Substitutions in a nanobody against an anti-sigma factor antagonist

A surface that mixes nonpolar side chains, opposite charges and exposed backbone poses a chemical problem: a binder must cover it while compensating polar groups for the water they lose. The target here, an anti-sigma factor antagonist from Pseudonocardiaceae, presents such a site, formed mostly by helices. All structures are computed, and each outcome comes from a model's assessment of the predicted interface, with nothing measured.

Target sequence: MTDGNEPPTTRISDSPGSSTVHVELVSNDEGRITLCGEIDHGVAPQLDDALDQLLAEGADRLVVDFQRLSFFDSACISALVRAHARVTERGGTVKLVNVDQYAHRVLQISGLLPLFDIEPET

Starting nanobody: EVQVVESGGGLVQPGGSLRLSCAASGFSSNTITNNMGWYRQAPGNQHERVAIISSGGFTHYPDSVKGRFTISRDNAKNTGYLQMNSLKSEDTAVYYCATVVIDSDLNGYVYWGQGTQVTVSS

Predicted complex (target, then binder):
């Protein structure tokens, strides 16, 4: 029963034209990076910046959240590979969560699926 | 272009040992990071990460193989090794080597081998 989720608010799944990377330190050693909208050459460097911030704060378990991701290209793929390499050099881990069928397919074709701990979208 | 070739797979009885090799070649002169990893997939299962070694020598193992498997590398030969001891039937899988490469322009790439079969059966 989800009647409580029907207020008069607009249901904005993404902000059209608003593509960004959100970063949050969840705990002393866990950080979350949320990919929002379209992550292309113009936005992918924000993933590197988010990683820099989390690593500087001591996070060694990273979660990249795909829930709000609508599109990503080779620049984002390269940024994910860099994230994996940098975290591996520090003995940490990277987990990808809320990976839908589209993102799963792109990661599969790109050879990235086995590199990460992946939680599919339920 | 980077090429990755696995060898050393085969049939072994439970409790036995195998040593896998991962020969990598073709790195460009502008390569700044090359991390190596071993991954396995049994029929009907997802890929499982079994060992990672960074260029600096940090290693990672999941609990399922920790204490039984050891990854190492010879940077002069660009070759990685996976020593697998105390093998169990659940270790039966195709084992793949991968190298994660970052170049001086910060481009990230993953190169996969073709896989080598390991079968643990009495």
């Amino acid at each position: 029963m989800t009647d409580g989720n029907e207020p008069p608010t607009t249901r904005i799944s993404d902000s059209p034209g608003s593509s960004t990377v959100h970063v949050e330190l969840v705990s002393n050693d866990e950080g979350r990076i949320t990919l929002c909208g379209e992550i292309d050459h113009g936005v992918a460097p924000q993933l590197d910046d988010a990683l820099d911030q989390l690593l500087a704060e001591g996070a060694d378990r990273l979660v990249v959240d795909f829930q709000r991701l609508s599109f990503f290209d080779s620049a984002c793929i390269s940024a994910l590979v860099r994230a994996h390499a940098r975290v591996t050099e520090r003995g940490g881990t990277v987990k990808l969560v809320n990976v839908d069928q589209y993102a799963h397919r792109v990661l599969q074709i790109s050879g990235l699926l086995p590199l990460f701990d992946i939680e599919p979208e339920t | 272009e980077v090429q990755v070739v696995e060898s050393g797979g085969g049939l072994v009885q439970p409790g036995g040992s195998l040593r896998l090799s991962c020969a990598a070649s073709g790195f460009s002169s502008n390569t700044i990071t090359n991390n190596m990893g071993w991954y396995r997939q049994a029929p009907g299962n997802q890929h499982e990460r079994v060992a990672i070694i960074s260029s600096g020598g940090f290693t990672h193992y999941p609990d399922s193989v920790k204490g039984r498997f050891t990854i190492s590398r010879d940077n002069a030969k660009n070759t990685g090794y996976l020593q697998m001891n105390s093998l169990k039937s659940e270790d039966t899988a195709v084992y793949y080597c991968a190298t994660v490469v970052i170049d001086s322009d910060l481009n990230g790439y993953v190169y996969w081998g073709q896989g080598t079969q390991v079968t643990v059966s009495s």

Residues are numbered sequentially along each chain, without an antibody numbering scheme. Each step modifies the best design so far and is compared with it.

1. Does F58I, in CDR2, disrupt the binder's association with the target? Prediction: No, association is promoted, and F58I is carried forward. Both side chains rest against target E89, while binder W112 stops packing against target G111. Isoleucine may fit beside the glutamate better than a ring does, but the contacts show no clear cause.

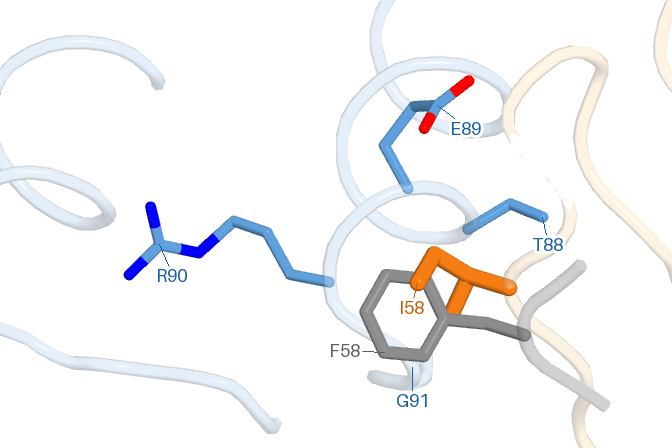
F58I beside target T88, E89, R90 and G91, with the old side chain gray, the new one orange and target residues blue. Dashes in these pictures mark polar contacts in a single prediction; the text counts only contacts that most of the models share.

2. How does S55K, in CDR2, affect the bound state? Prediction: The bound state is destabilised, so serine stays. Its hydroxyl hydrogen-bonds to target E89, whereas lysine finds no lasting contact. Despite its complementary charge, lysine may be too long and flexible to replace that bond.

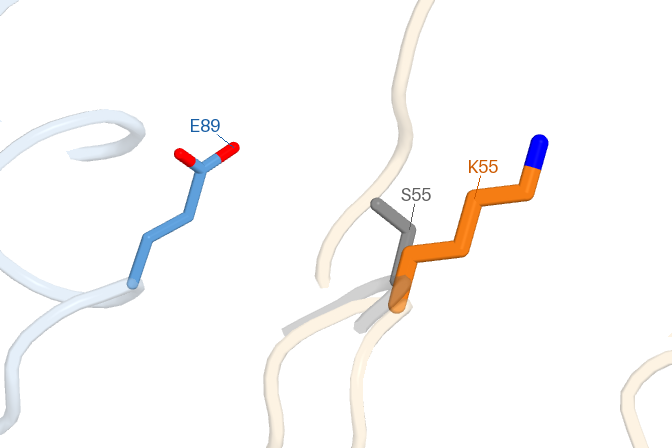
S55K beside target E89.

3. How does I58L change binding to the target? Prediction: It erodes binding, and isoleucine is kept. Leucine lies against target R90 instead of E89, and binder S54 loses its hydrogen bond to that glutamate. The two side chains are isomers, so the difference probably lies in where they branch.

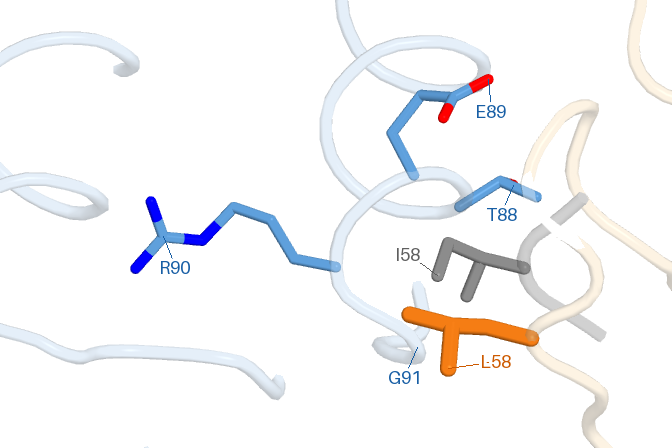
I58L beside target T88, E89, R90 and G91.

4. Does the CDR1 variant N35D bind better or worse than the best design so far? Prediction: Worse; binding drops, and asparagine remains. Its amide hydrogen-bonds to the backbone of target A85. Aspartate has no equivalent donor and brings a negative charge near target E89, so repulsion probably compounds the lost bond.

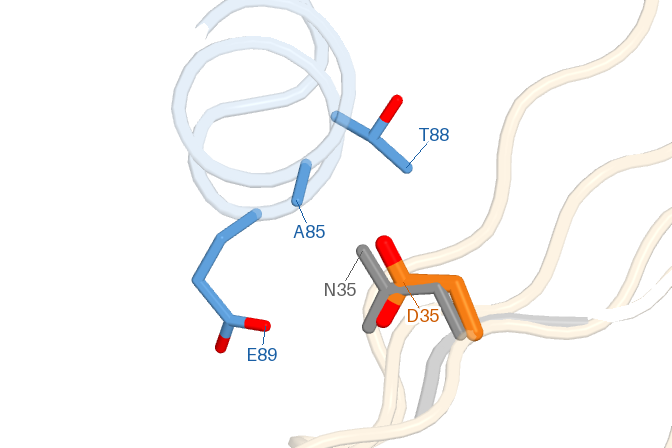
N35D beside target A85, T88 and E89.

5. If only variants that improve binding are worth making, does V110A in CDR3 qualify? Prediction: It does not; binding goes down sharply, and valine stays. Valine nestles against target V81 and L115, while alanine only grazes target G111, L112 and L115. Removing two methyl groups probably leaves this nonpolar patch underfilled.

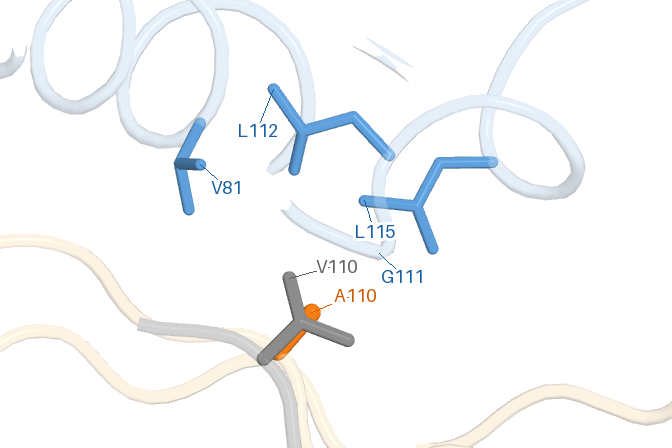
V110A among target V81, G111, L112 and L115.

6. Does S54R, in CDR2, disrupt association with the target? Prediction: Yes, association is severely disrupted, so serine is retained. It sits against target T88 and E89 and hydrogen-bonds to the latter. The arginine variant cannot be placed reliably, which suggests, without showing, that there is too little room for it.

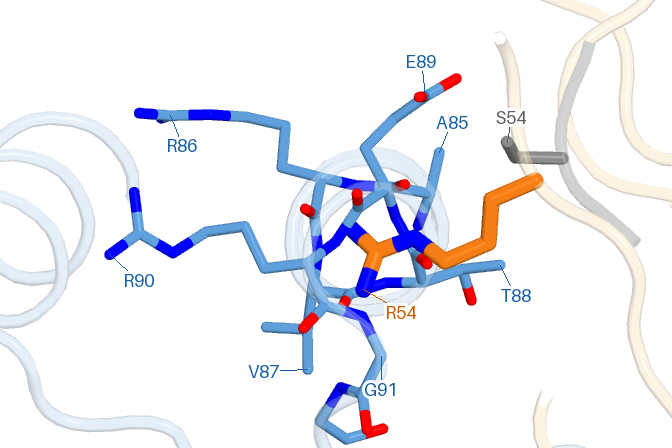
S54R laid onto the earlier design's pose, near target T88, E89 and R90.

7. What is the impact of I58N on the bound state? Prediction: The bound state is about as stable as before, and isoleucine stays. Asparagine trades packing against target E89 for a hydrogen bond to its backbone. Binder H60 also gains a bond to the backbone of target T88 and contact with target G91. These gains may simply offset the lost packing.

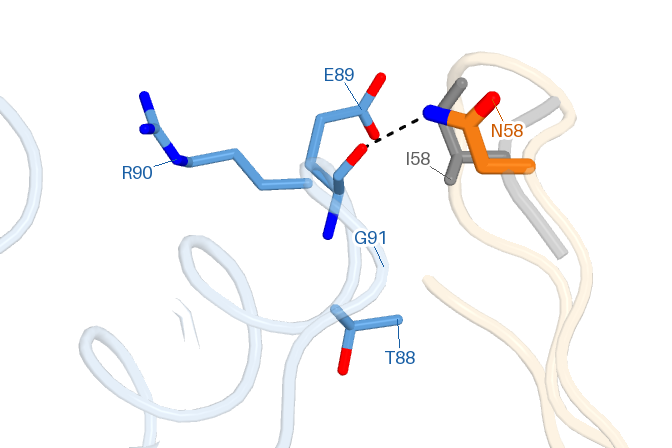
I58N beside target T88, E89, R90 and G91.

8. What does V110F do to binding? Prediction: It erodes binding greatly, and valine is kept. Where valine meets target V81 and L115, phenylalanine yields no trustworthy arrangement of the complex. Taken with the alanine result, this suggests a space suited to a medium-sized side chain.

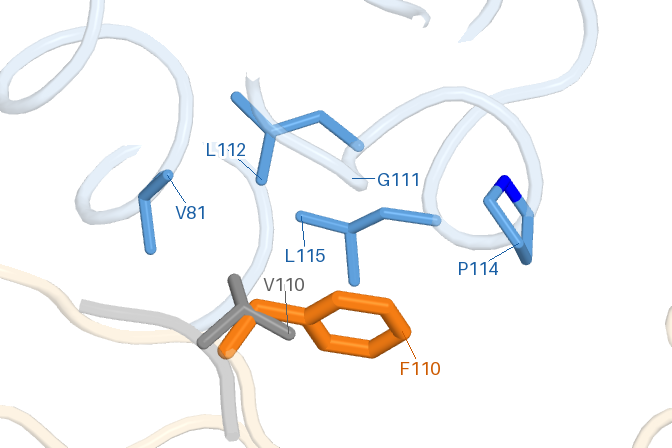
V110F among target V81, G111, L112, P114 and L115.

9. With N107H and G108M together in CDR3, is binding better or worse? Prediction: Far worse; binding drops, and neither is adopted. Beforehand, binder N107 just brushes target S78, and the backbone of binder G108 hydrogen-bonds to that serine. The variant has no dependable placement. Replacing glycine may distort the loop, but neither substitution is tested alone.

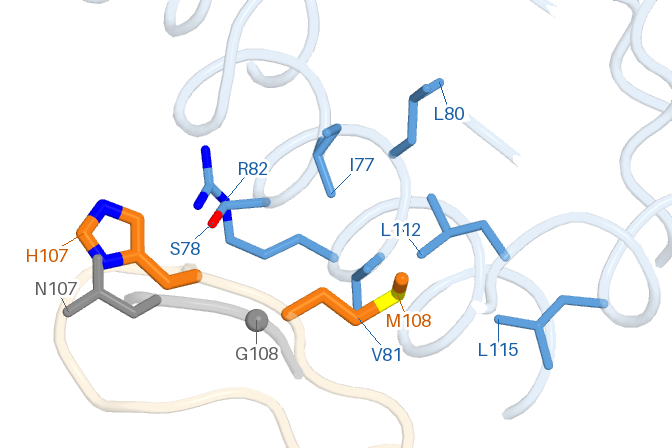
N107H and G108M laid onto the earlier design's pose, near target S78, V81 and R82.

10. Does L106G, in CDR3, qualify as an improvement? Prediction: It qualifies; binding goes up, and L106G is carried forward. Both residues hydrogen-bond to target R82 through their backbone, so that bond needs no side chain. Glycine may let the loop relax, although binder V110 loses contact with target V81 and the contacts alone do not explain the gain.

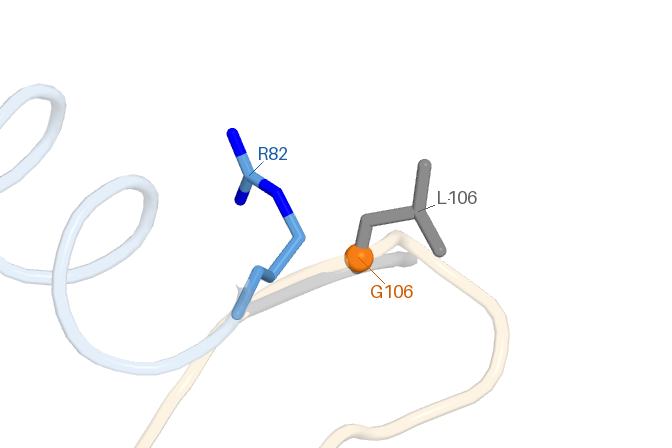
L106G beside target R82.

11. Do S54N in CDR2 and I102E in CDR3 together disrupt association? Prediction: Yes, association is badly disrupted, and both are discarded. Binder S54 touches and hydrogen-bonds to target E89, while asparagine contacts target T88 and E89 and bonds to their backbone. Binder position 102 gives up target V81 and R82 for packing and a salt bridge with target R86. Binder T33 and N35 gain contacts, but binder I58 loses target E89. The new polar bonds may not repay the lost nonpolar packing, though either substitution could be responsible.

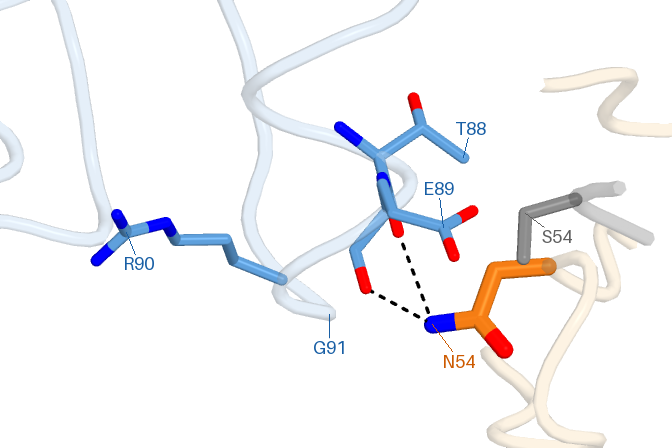
S54N beside target T88, E89, R90 and G91.

12. How do N35G and I102L together affect the bound state? Prediction: It is strongly destabilised, so neither is kept. Glycine loses asparagine's light contact with target A85, T88 and E89. At binder position 102, packing shifts from target V81 and R82 to R82 and A85, while binder S55 gains hydrogen bonds to target E89. A looser CDR1 or leucine's different shape could account for the loss.

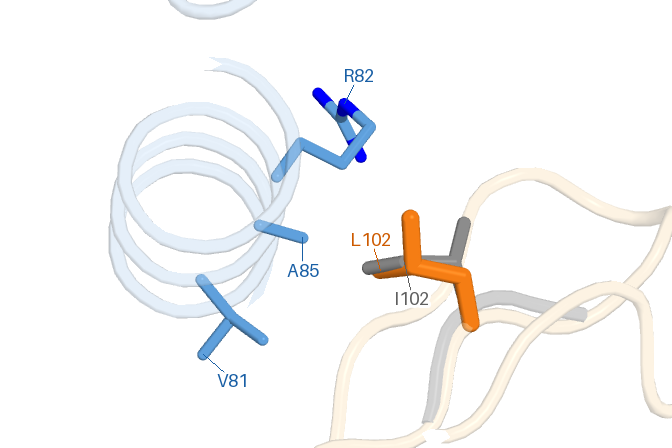
I102L beside target V81, R82 and A85.

13. How does pairing G108N with Y109F in CDR3 change binding? Prediction: It erodes binding heavily, and the pair is dropped. Binder G108 bonds through its backbone to target S78, and binder Y109 skims target V81, but the variant's position on the target is uncertain. As in step 9, the loop may need glycine, though a second substitution again clouds the cause.

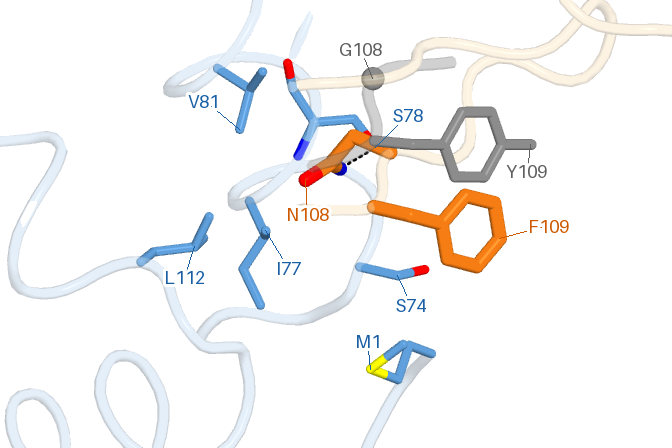
G108N and Y109F near target I77, S78, V81 and L112.

14. With H60N in CDR2 and I102V in CDR3, is binding better or worse? Prediction: Better; binding improves, and both are carried forward. Histidine has no stable partner, whereas asparagine lies against target G91 and hydrogen-bonds to its backbone. Valine keeps isoleucine's contact with target R82 but loses target V81, which binder V110 regains. Binder N35 also bonds to the backbone of target A85 and meets target T88. An amide plausibly suits the accessible backbone of a glycine, but the benefit belongs to the pair.

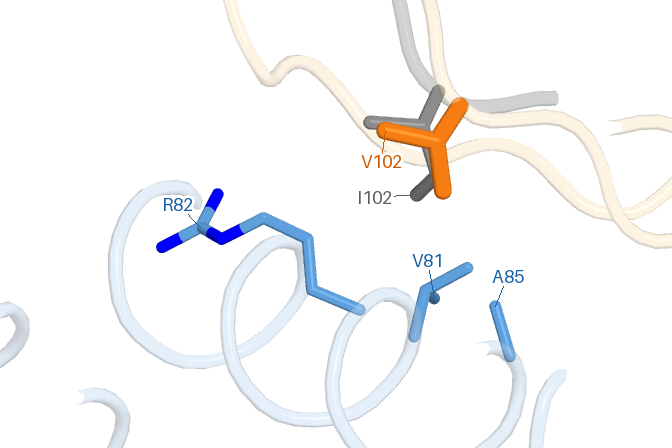
I102V beside target V81, R82 and A85.

15. On a budget reserved for improved binders, does N60K qualify? Prediction: It does not; binding goes down, and asparagine stays. Lysine still bonds to the backbone of target G91, but its packing moves from there to target T93. Binder R49 gains a bond to the backbone of target L115. Immobilising a long side chain may cost more than these contacts return.

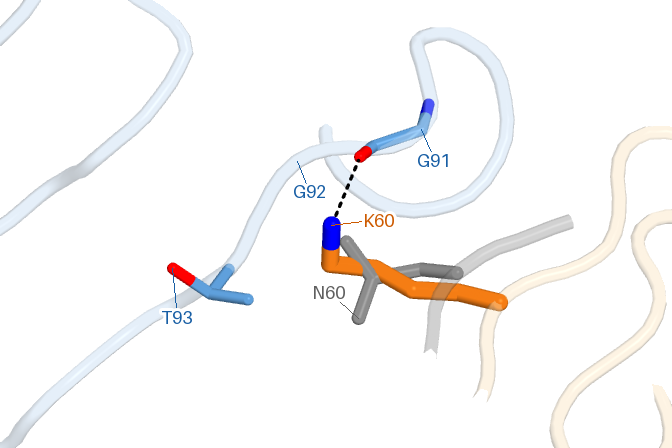
N60K beside target G91, G92 and T93.

16. Do T33H and N35L, both in CDR1, disrupt association? Prediction: Yes, association is greatly disrupted, and neither is retained. Histidine firms up threonine's faint contact with target A85 and E89 and hydrogen-bonds to the glutamate. Leucine touches target A85 and T88 but lacks asparagine's bond to the A85 backbone. Binder S54, N60 and V110 lose packing against target T88, G91 and V81 respectively, suggesting that the pair unsettles the wider interface.

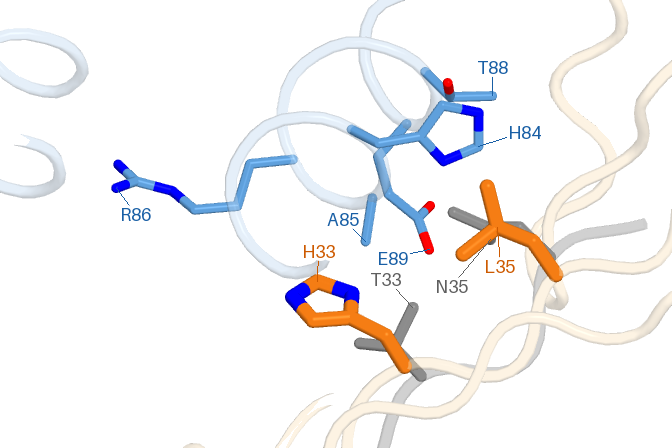
T33H and N35L near target A85, T88 and E89.

17. What is the impact of S55N with V102Y on the bound state? Prediction: It is destabilised, so both are left out. Asparagine loses serine's marginal contact with target E89. Tyrosine keeps valine's contact with target R82 and adds target A85, while binder N60 no longer packs against target G91. The ring may displace the binder slightly, but the two effects cannot be separated.

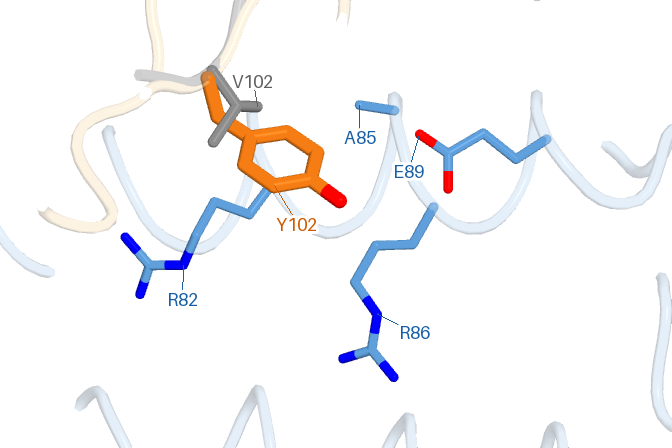
V102Y beside target R82, A85, R86 and E89.

The highest-ranked design comes from step 14 and carries F58I, H60N, I102V and L106G. It is predicted to bind far better than the start, and its interface is modelled with confidence.

Final sequence: EVQVVESGGGLVQPGGSLRLSCAASGFSSNTITNNMGWYRQAPGNQHERVAIISSGGITNYPDSVKGRFTISRDNAKNTGYLQMNSLKSEDTAVYYCATVVVDSDGNGYVYWGQGTQVTVSS

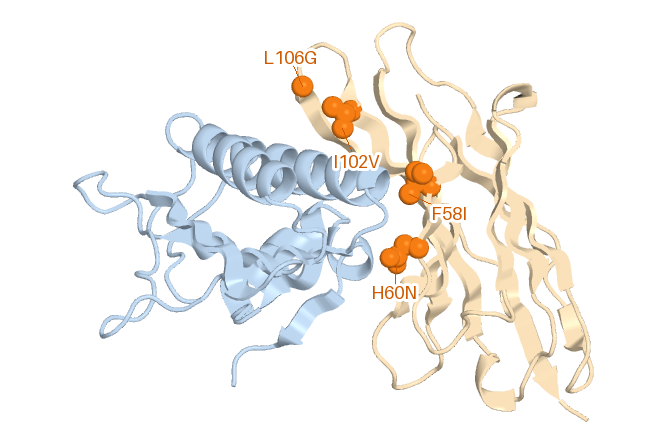
The whole final complex, with the target pale blue, the binder pale orange and side chains that differ from the start as orange spheres.

The predictions favor a binder that covers the target's nonpolar patch and meets the neighbouring surface with compact side chains. In the final model, framework residues Y39, H47 and W112, with binder V100, cover target P114 and L115, while binder R49 forms a salt bridge with target D117. None of those binder positions is varied here. Beside them, binder position 110 does best with valine against target V81 and L115, and both alanine and phenylalanine fare far worse.

Along target A85 to G91, the favored binder has hydrogen-bonding asparagines at 35 and 60, small serines at 54 and 55, and isoleucine at 58, where asparagine does about as well. Near target S78 and R82, it has valine at 102 and glycines at 106 and 108, although the evidence for 102 and 108 comes only from paired substitutions. The predictions argue against an acid at binder position 35, long basic side chains at 54, 55 or 60, and assuming that an added hydrogen bond or salt bridge makes a better design.